The binder covers a patch of a bacterial glutamine amidotransferase where a helix lies beside strands and a loop. The patch mixes exposed aromatic and aliphatic side chains with acidic groups and accessible backbone. The binder is a minibinder of 70 residues.

Target sequence: MARLTGRTVAFLTSDKGIEEPELTTPWQAVADEGGTPVLVSAQPGTVSAVNNDLDPGGDYPVDRTLDQVSADDFDALVIPGGTVNADTLRTQEGAQALVKAFVGAGKPVAAICHGPWTLIEAGVVDGVTLTSYPSLATDLRNAGAAWVDREVVVAQTGGSTLITSRDPDDLPAFCAAVVDAVAG

Starting binder sequence: QRPDVAGMNAAELEAYIERREAEGARAAGSASGEEREAHEEEMERLRARLNMLQDFAERREREERERRRQ

Folding the sequences together gives this model.
């Protein structure tokens, strides 16, 4: 049924290179449960997605910019992947600060694929068991995490639930974990 | 010449998806397995995109109604 009625979930991206199913599928999962997904990015206008990192995908309107939001506005944070998206996103101080704020508020954070690069920059992965796109394993270990090869890992960081997954094949498990964490 | 699918709004994309579904149905008996799989993957992506754009459009419409009442 509508497990997320009244819940608002921020989807945090940069301006391009977003792995399209990692945005659209969790967005649909939140909306299907009655929640309100909100697209947050650094600039107003649109963001551009891709499929398999390189094939053009769709363009999506930005709902809010990073300077317009705080963790208080949302119940949870979802960070899609895409190599170019995540590489850009991790450099944005507003994105780093937003992740820290969600963790500081005890609110769920979910990241898939290359999305955990932003978690590294936010300093929230030390001592945490998690997963990601496999190419990030060394980065995450160097940042103090315990990387495991699983389709979804649900862990705790600073009293917040942290949900991670590897790639689009993991989206069913990822979305189920996100909905559970936001509903709880 | 191809439409710019990436820039389509929800209504344009819905119409495009309907055309592409009809094309796939007409070609089903002559298409290779690889061609059918590629078509279905594309349609799945486009349907997910449409759902997300519809969510945006619905929220904007709701906000406009609330603004008129206030």
């Amino acid at each position: 049924m509508a497990r997320l009625t009244g819940r608002t979930v921020a989807f945090l991206t940069s301006d391009k290179g977003i792995e399209e199913p990692e945005l659209t599928t969790p967005w649909q999962a939140v909306a299907d449960e009655g929640g309100t997904p909100v697209l947050v990015s650094a600039q107003p206008g649109t963001v551009s997605a891709v499929n398999n990192d390189l094939d053009p995908g769709g363009d999506y309107p930005v709902d809010r910019t990073l300077d317009q939001v705080s963790a208080d506005d949302f119940d949870a944070l979802v960070i899609p992947g895409g190599t170019v998206n995540a590489d850009t996103l991790r450099t944005q101080e507003g994105a780093q600060a937003l992740v820290k704020a969600f963790v500081g508020a005890g609110k769920p954070v979910a990241a898939i694929c290359h999305g955990p690069w932003t978690l590294i920059e936010a300093g929230v992965v030390d001592g945490v068991t998690l997963t990601s796109y496999p190419s990030l394993a060394t980065d995450l270990r160097n940042a103090g995490a315990a990387w495991v090869d699983r389709e979804v890992v649900v862990a705790q960081t600073g009293g917040s639930t942290l949900i991670t997954s590897r790639d689009p094949d993991d989206l069913p498990a990822f979305c189920a974990a996100v909905v559970d964490a936001v509903a709880g | 010449q191809r439409p710019d699918v990436a820039g389509m709004n929800a209504a344009e994309l819905e119409a495009y998806i309907e055309r592409r579904e009809a094309e796939g149905a007409r070609a089903a008996g002559s298409a290779s397995g690889e061609e059918r799989e590629a078509h279905e993957e594309e349609m799945e992506r486009l349907r997910a995109r449409l759902n997300m754009l519809q969510d945006f459009a619905e929220r904007r419409e709701r906000e406009e109604r609330e603004r008129r009442r206030q």

All structures and binding effects here are predictions drawn from modelled interfaces, and none has been measured.

The starting binder meets the target mainly through its second helix. Binder residues M52, L53 and F56 lie on a hydrophobic surface that includes the target's L23, W27, L39, Y60 and P61. Around them, the binder's R49 pairs with target E20, its N51 hydrogen-bonds to target Q28, and its D55 hydrogen-bonds to target W27. Binder R59 reaches the target's D63 and P37 backbone.

Changes always refer to the binder. Each variant is built on, and compared with, the best design so far, called the parent sequence.

## Variant 1: A6H, M52V and F56N

For the binder carrying A6H, M52V and F56N, the predicted association with the target is strongly disfavored relative to the parent sequence. In the parent, loop residue A6 only grazes the target, while M52 rests against target L23, T24, W27 and Y60, and F56 against target W27, L39, P61 and D63.

The variant cannot be placed reliably, so its contacts are unknown. Valine and asparagine both shorten central side chains, which plausibly leaves the hydrophobic surface poorly covered, but the three effects cannot be separated.

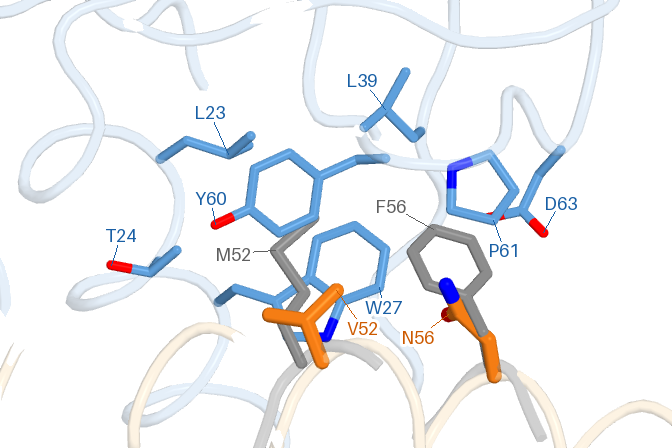
F56N and M52V laid onto the parent's pose, with old side chains in gray, new ones in orange and target residues, including L23, W27, Y60 and P61, in blue. Here and below, any dashes link polar atoms that lie close in one sampled model; the discussion ignores those that don't recur across predictions.

## Variant 2: F56S

With the parent sequence as the baseline, F56S sharply lowers predicted affinity for the target. This isolates position 56, and again no dependable binding arrangement emerges. Serine is probably too short to span the space that phenylalanine fills between the target's W27 and P61, and its hydroxyl stays close to the binder's own helix.

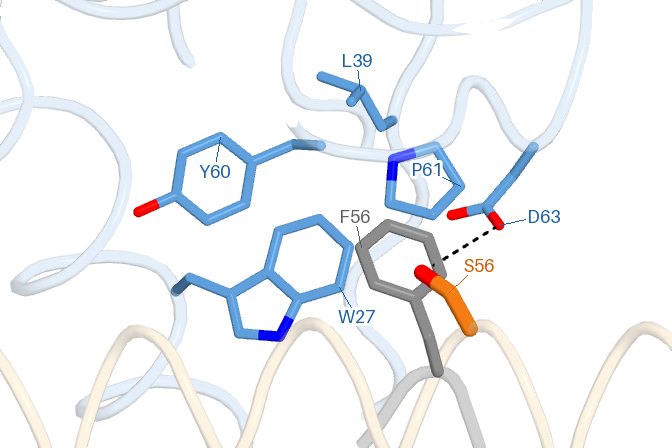
F56S shown with target residues W27, L39, P61 and D63.

## Variant 3: N51Q

It seems that N51Q, when placed in the parent sequence, is unfavorable to predicted binding. Binder N51 lies against target Q28 and hydrogen-bonds to it. Glutamine keeps the amide but adds a methylene, and the variant's position on the target is uncertain. A hydrogen bond depends on distance and angle, so the extra length may carry the amide past its partner.

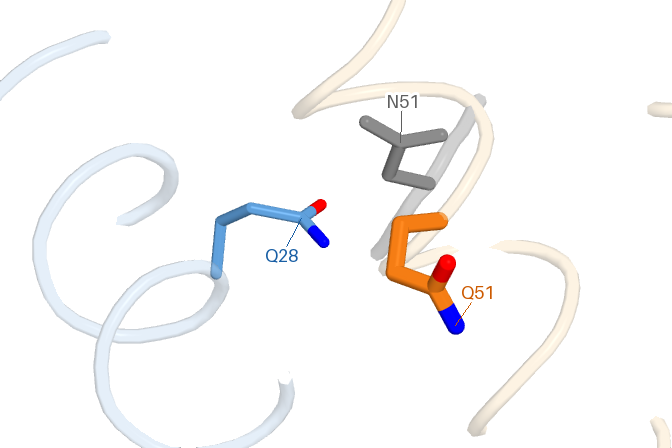
N51Q shown with target residue Q28.

## Variant 4: D55G

For the binder carrying D55G, the modelled association is much weaker than for the parent sequence. The carboxylate of binder D55 accepts a hydrogen bond from target W27, whose indole NH is a natural donor. Glycine removes that acceptor and also tends to destabilize helices. Either effect could contribute, and the model offers no trustworthy complex to distinguish them.

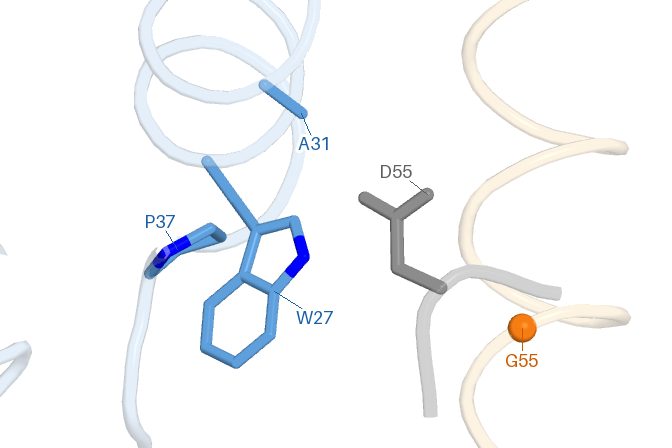
D55G shown with target residues W27, A31 and P37.

## Variant 5: R49H, M52W and F56I

Against the parent sequence, R49H, M52W and F56I together lower predicted affinity. Binder R49 normally forms a salt bridge with target E20 and lies along target G57, G58 and Y60. Histidine is shorter and mostly uncharged, tryptophan is much bulkier than M52, and isoleucine replaces the flat ring of F56 with a branched chain.

The docking is unresolved, and no single change can be blamed. Keeping positions 52 and 56 hydrophobic is evidently not enough to preserve this combination's predicted binding.

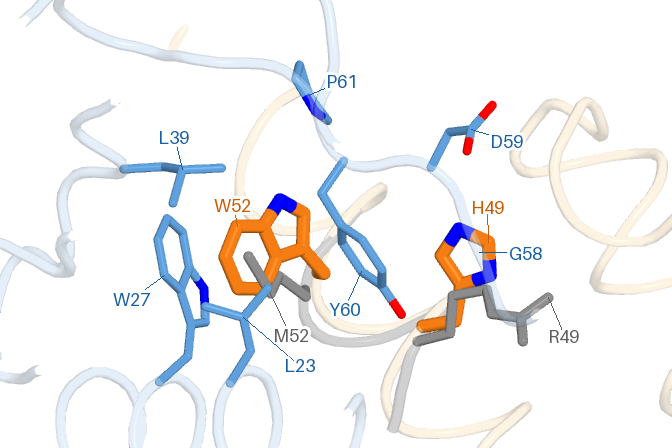
M52W and R49H shown with target residues including L23, W27, G58 and Y60.

## Variant 6: A6K

Placed in the parent sequence, A6K appears favorable to binding in the prediction. Alanine at this loop position only brushes the target's G57, G58 and D59. Lysine lies against target D59 and forms a salt bridge with it. The gain probably comes from a long, positive side chain reaching an acidic group at the edge of the site. A6K is carried forward into the parent sequence.

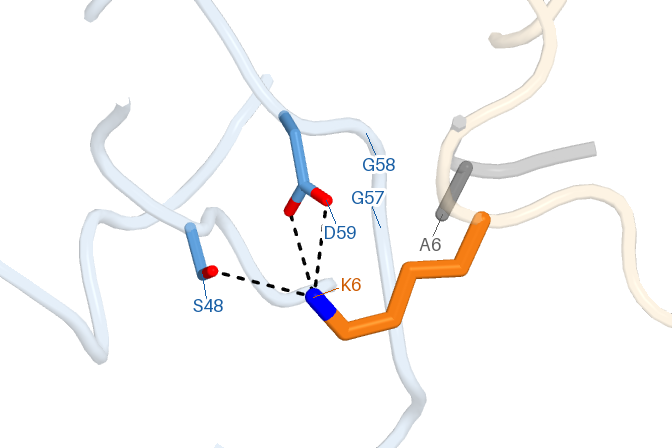
A6K shown with target residues S48, G57, G58 and D59.

## Variant 7: L53F

For the binder carrying L53F, the computed association is heavily disfavored relative to the parent sequence. Binder L53 sits against target Y60. An aromatic neighbor for a tyrosine can look attractive, but the model finds no convincing placement for this variant. The larger, rigid ring may not fit the space that leucine occupies.

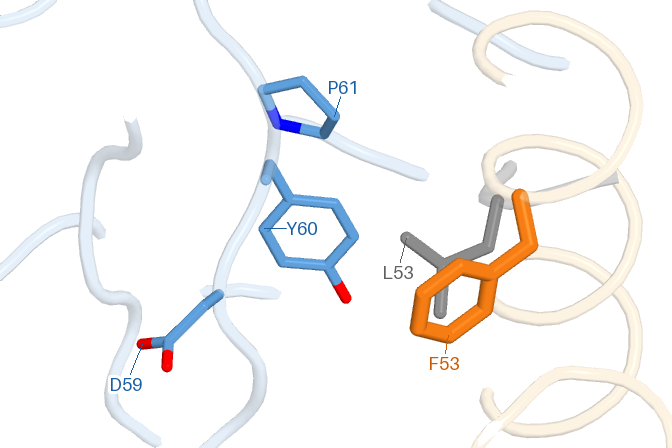
L53F shown with target residues D59, Y60 and P61.

## Variant 8: D55G with K6 present

With the K6-containing parent sequence as the baseline, D55G greatly lowers predicted affinity. As before, the side chain that hydrogen-bonds to target W27 is gone and the binder has no well-defined position. The added salt bridge in the loop apparently cannot offset this loss in the helix.

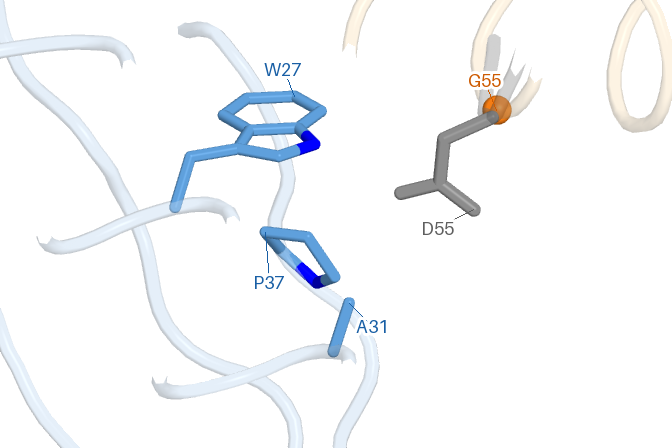
D55G shown with target residues W27, A31 and P37.

## Variant 9: F56Q

It seems that F56Q, when placed in the parent sequence, is highly favorable to predicted binding. Phenylalanine lies against the target's W27, L39, P61 and D63 without hydrogen bonding. Glutamine gives up L39, keeps W27 and P61, and forms hydrogen bonds to target D63 and the backbone of target P61.

This spot is partly polar, and glutamine appears to serve both sides of its character: the methylenes pack while the amide finds partners. Serine's result suggests that polarity needs sufficient reach, which may also apply to the asparagine in variant 1. F56Q joins K6 in the parent sequence.

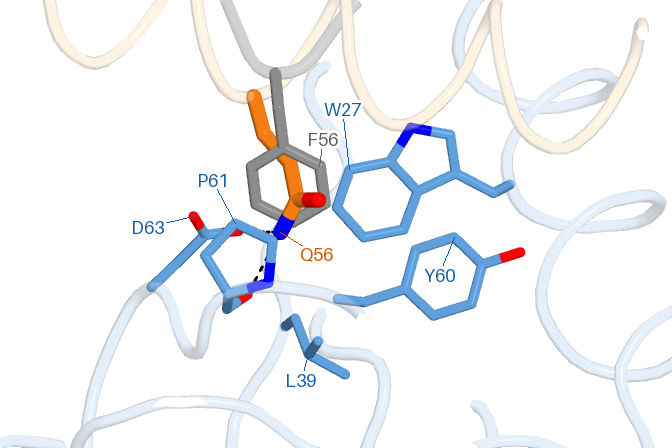
F56Q shown with target residues W27, L39, P61 and D63.

## Variant 10: A48V, R49E and L53V

For the binder carrying A48V, R49E and L53V, the predicted association falls far below that of the parent sequence. V48 makes firmer contact with target T24 than alanine does. E49 still touches target G58 and Y60 and hydrogen-bonds to the target's D59 backbone, but it puts a negative charge near target E20 in place of a salt bridge. V53 only skims target Y60.

The loop contacts also shift. Binder K6 loses its salt bridge to target D59, while binder R2 and G7 gain hydrogen bonds to target G57 and D59, respectively. Charge repulsion and looser packing probably outweigh the new contacts, although no change is tested alone.

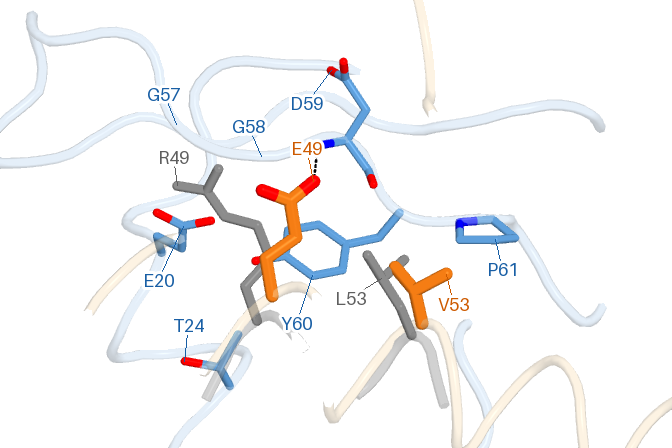
R49E and L53V shown with target residues including E20, G58, D59 and Y60.

## Variant 11: R49K, M52I and R59K

Relative to the parent sequence, R49K, M52I and R59K lower computed affinity by a wide margin. All three look conservative, yet the binder's placement becomes uncertain. Lysine at 49 keeps the charge but lacks arginine's flat guanidinium group. Isoleucine at 52 branches near the backbone and may follow the surface between target L23, W27 and Y60 less well than flexible methionine.

Binder R59 by now touches the target only lightly, so the other two changes are the likelier causes, though that remains an inference.

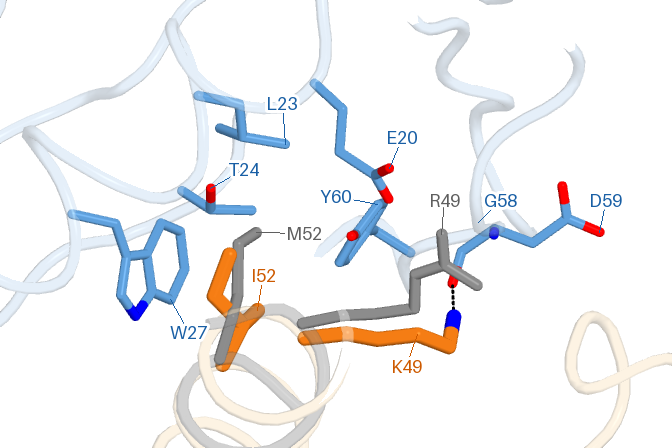
M52I and R49K shown with target residues including E20, L23, W27 and Y60.

## Variant 12: A48N

In the parent sequence, A48N seems inconsequential for predicted binding. Alanine makes only glancing contact with target T24, and asparagine does the same with target T24 and T25. The amide finds no hydrogen-bonding partner on the target, which fits the neutral result. The parent keeps A48.

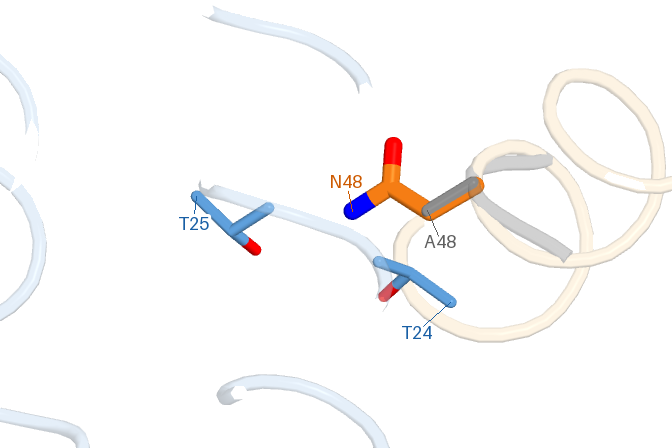
A48N shown with target residues T24 and T25.

## Variant 13: E63A

For the binder carrying E63A, the modelled association is on par with the parent sequence. Binder E63 forms a salt bridge with target R64, whereas alanine makes no lasting contact. Elsewhere, binder K6 gains a hydrogen bond to target S48, and binder R59 gains hydrogen bonds to target T36 and the G35 backbone. These may compensate, or the peripheral salt bridge may contribute little. The change is not kept.

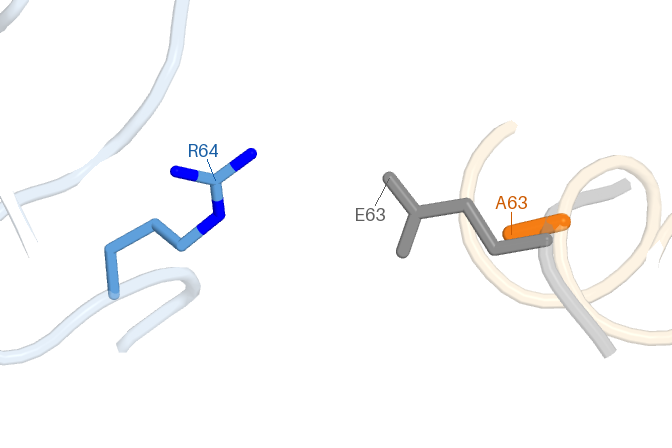
E63A shown with target residue R64.

## Variant 14: K6A, A48L and R59N

With the parent sequence as the baseline, K6A, A48L and R59N together raise predicted affinity. Returning to A6 gives up the salt bridge and packing with target D59 but preserves a backbone-to-backbone hydrogen bond with it. L48 reaches target Q28 and packs against it, while N59, like the arginine it replaces, hardly engages the target. Binder D55 also settles against target W27, and binder Q56 against target D63.

Closer packing along the helix may explain the gain, but credit belongs to the combination. The lysine that helps in variant 6 is dispensable in this setting. All three changes enter the parent sequence.

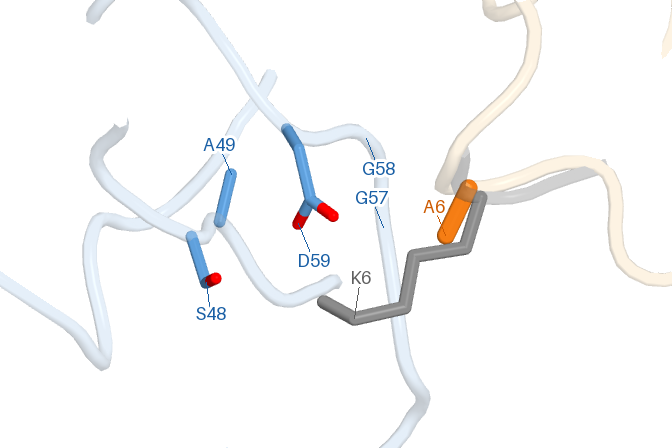
K6A shown with target residues including S48, G58 and D59.

## Variant 15: E63Q

It seems that E63Q, when placed in the parent sequence, makes little difference to predicted binding. Neutral glutamine loses the salt bridge to target R64 and forms no stable replacement. Together with E63A, this suggests that the ion pair adds little, perhaps because water competes for both charges at the rim. The parent retains E63.

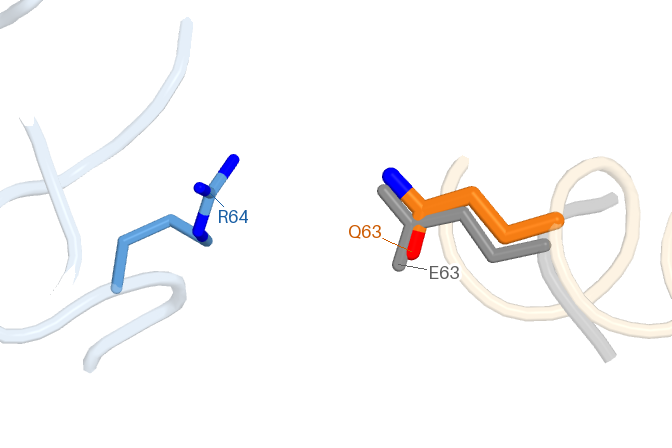
E63Q shown with target residue R64.

## What the target wants from a binder

The best design overall is variant 14, which differs from the start by A48L, F56Q and R59N. It is predicted to bind far better than the starting binder, and its interface is modelled with confidence.

Final binder sequence: QRPDVAGMNAAELEAYIERREAEGARAAGSASGEEREAHEEEMERLRLRLNMLQDQAENREREERERRRQ

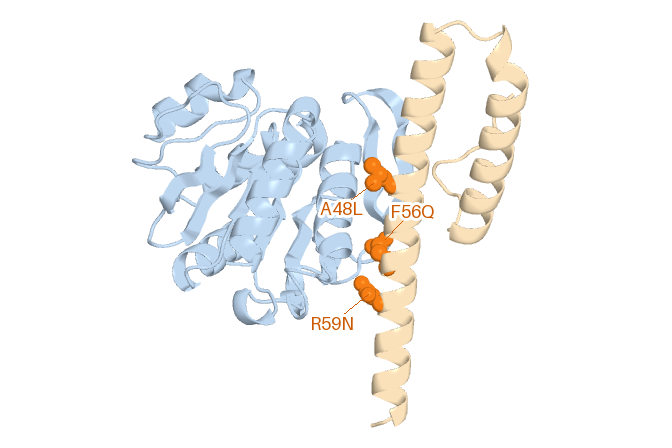
The final complex, with the target in pale blue, the binder in pale orange and side chains that differ from the start as orange spheres.

The predictions favor a helix that covers the target's W27 and Y60 while satisfying the polar groups around them. At binder position 56 they favor glutamine, which packs on target W27 and P61 and hydrogen-bonds to target D63 and the P61 backbone. They also favor keeping aspartate at 55 for target W27, asparagine at 51 for target Q28, and leucine at 53 for target Y60. Methionine at 52 on the hydrophobic surface and arginine at 49 opposite target E20 look worth preserving, though both are only replaced alongside other changes.

The rim allows more freedom. Leucine at binder position 48 and asparagine at 59 belong to the best combination, position 6 can engage target D59 through a lysine or its own backbone, and position 63 needs no charge.

The predictions argue against serine at 56, glycine at 55, a longer amide at 51 and phenylalanine at 53. More tentatively, they discourage an acidic side chain near target E20 and β-branched residues at binder positions 52 and 53.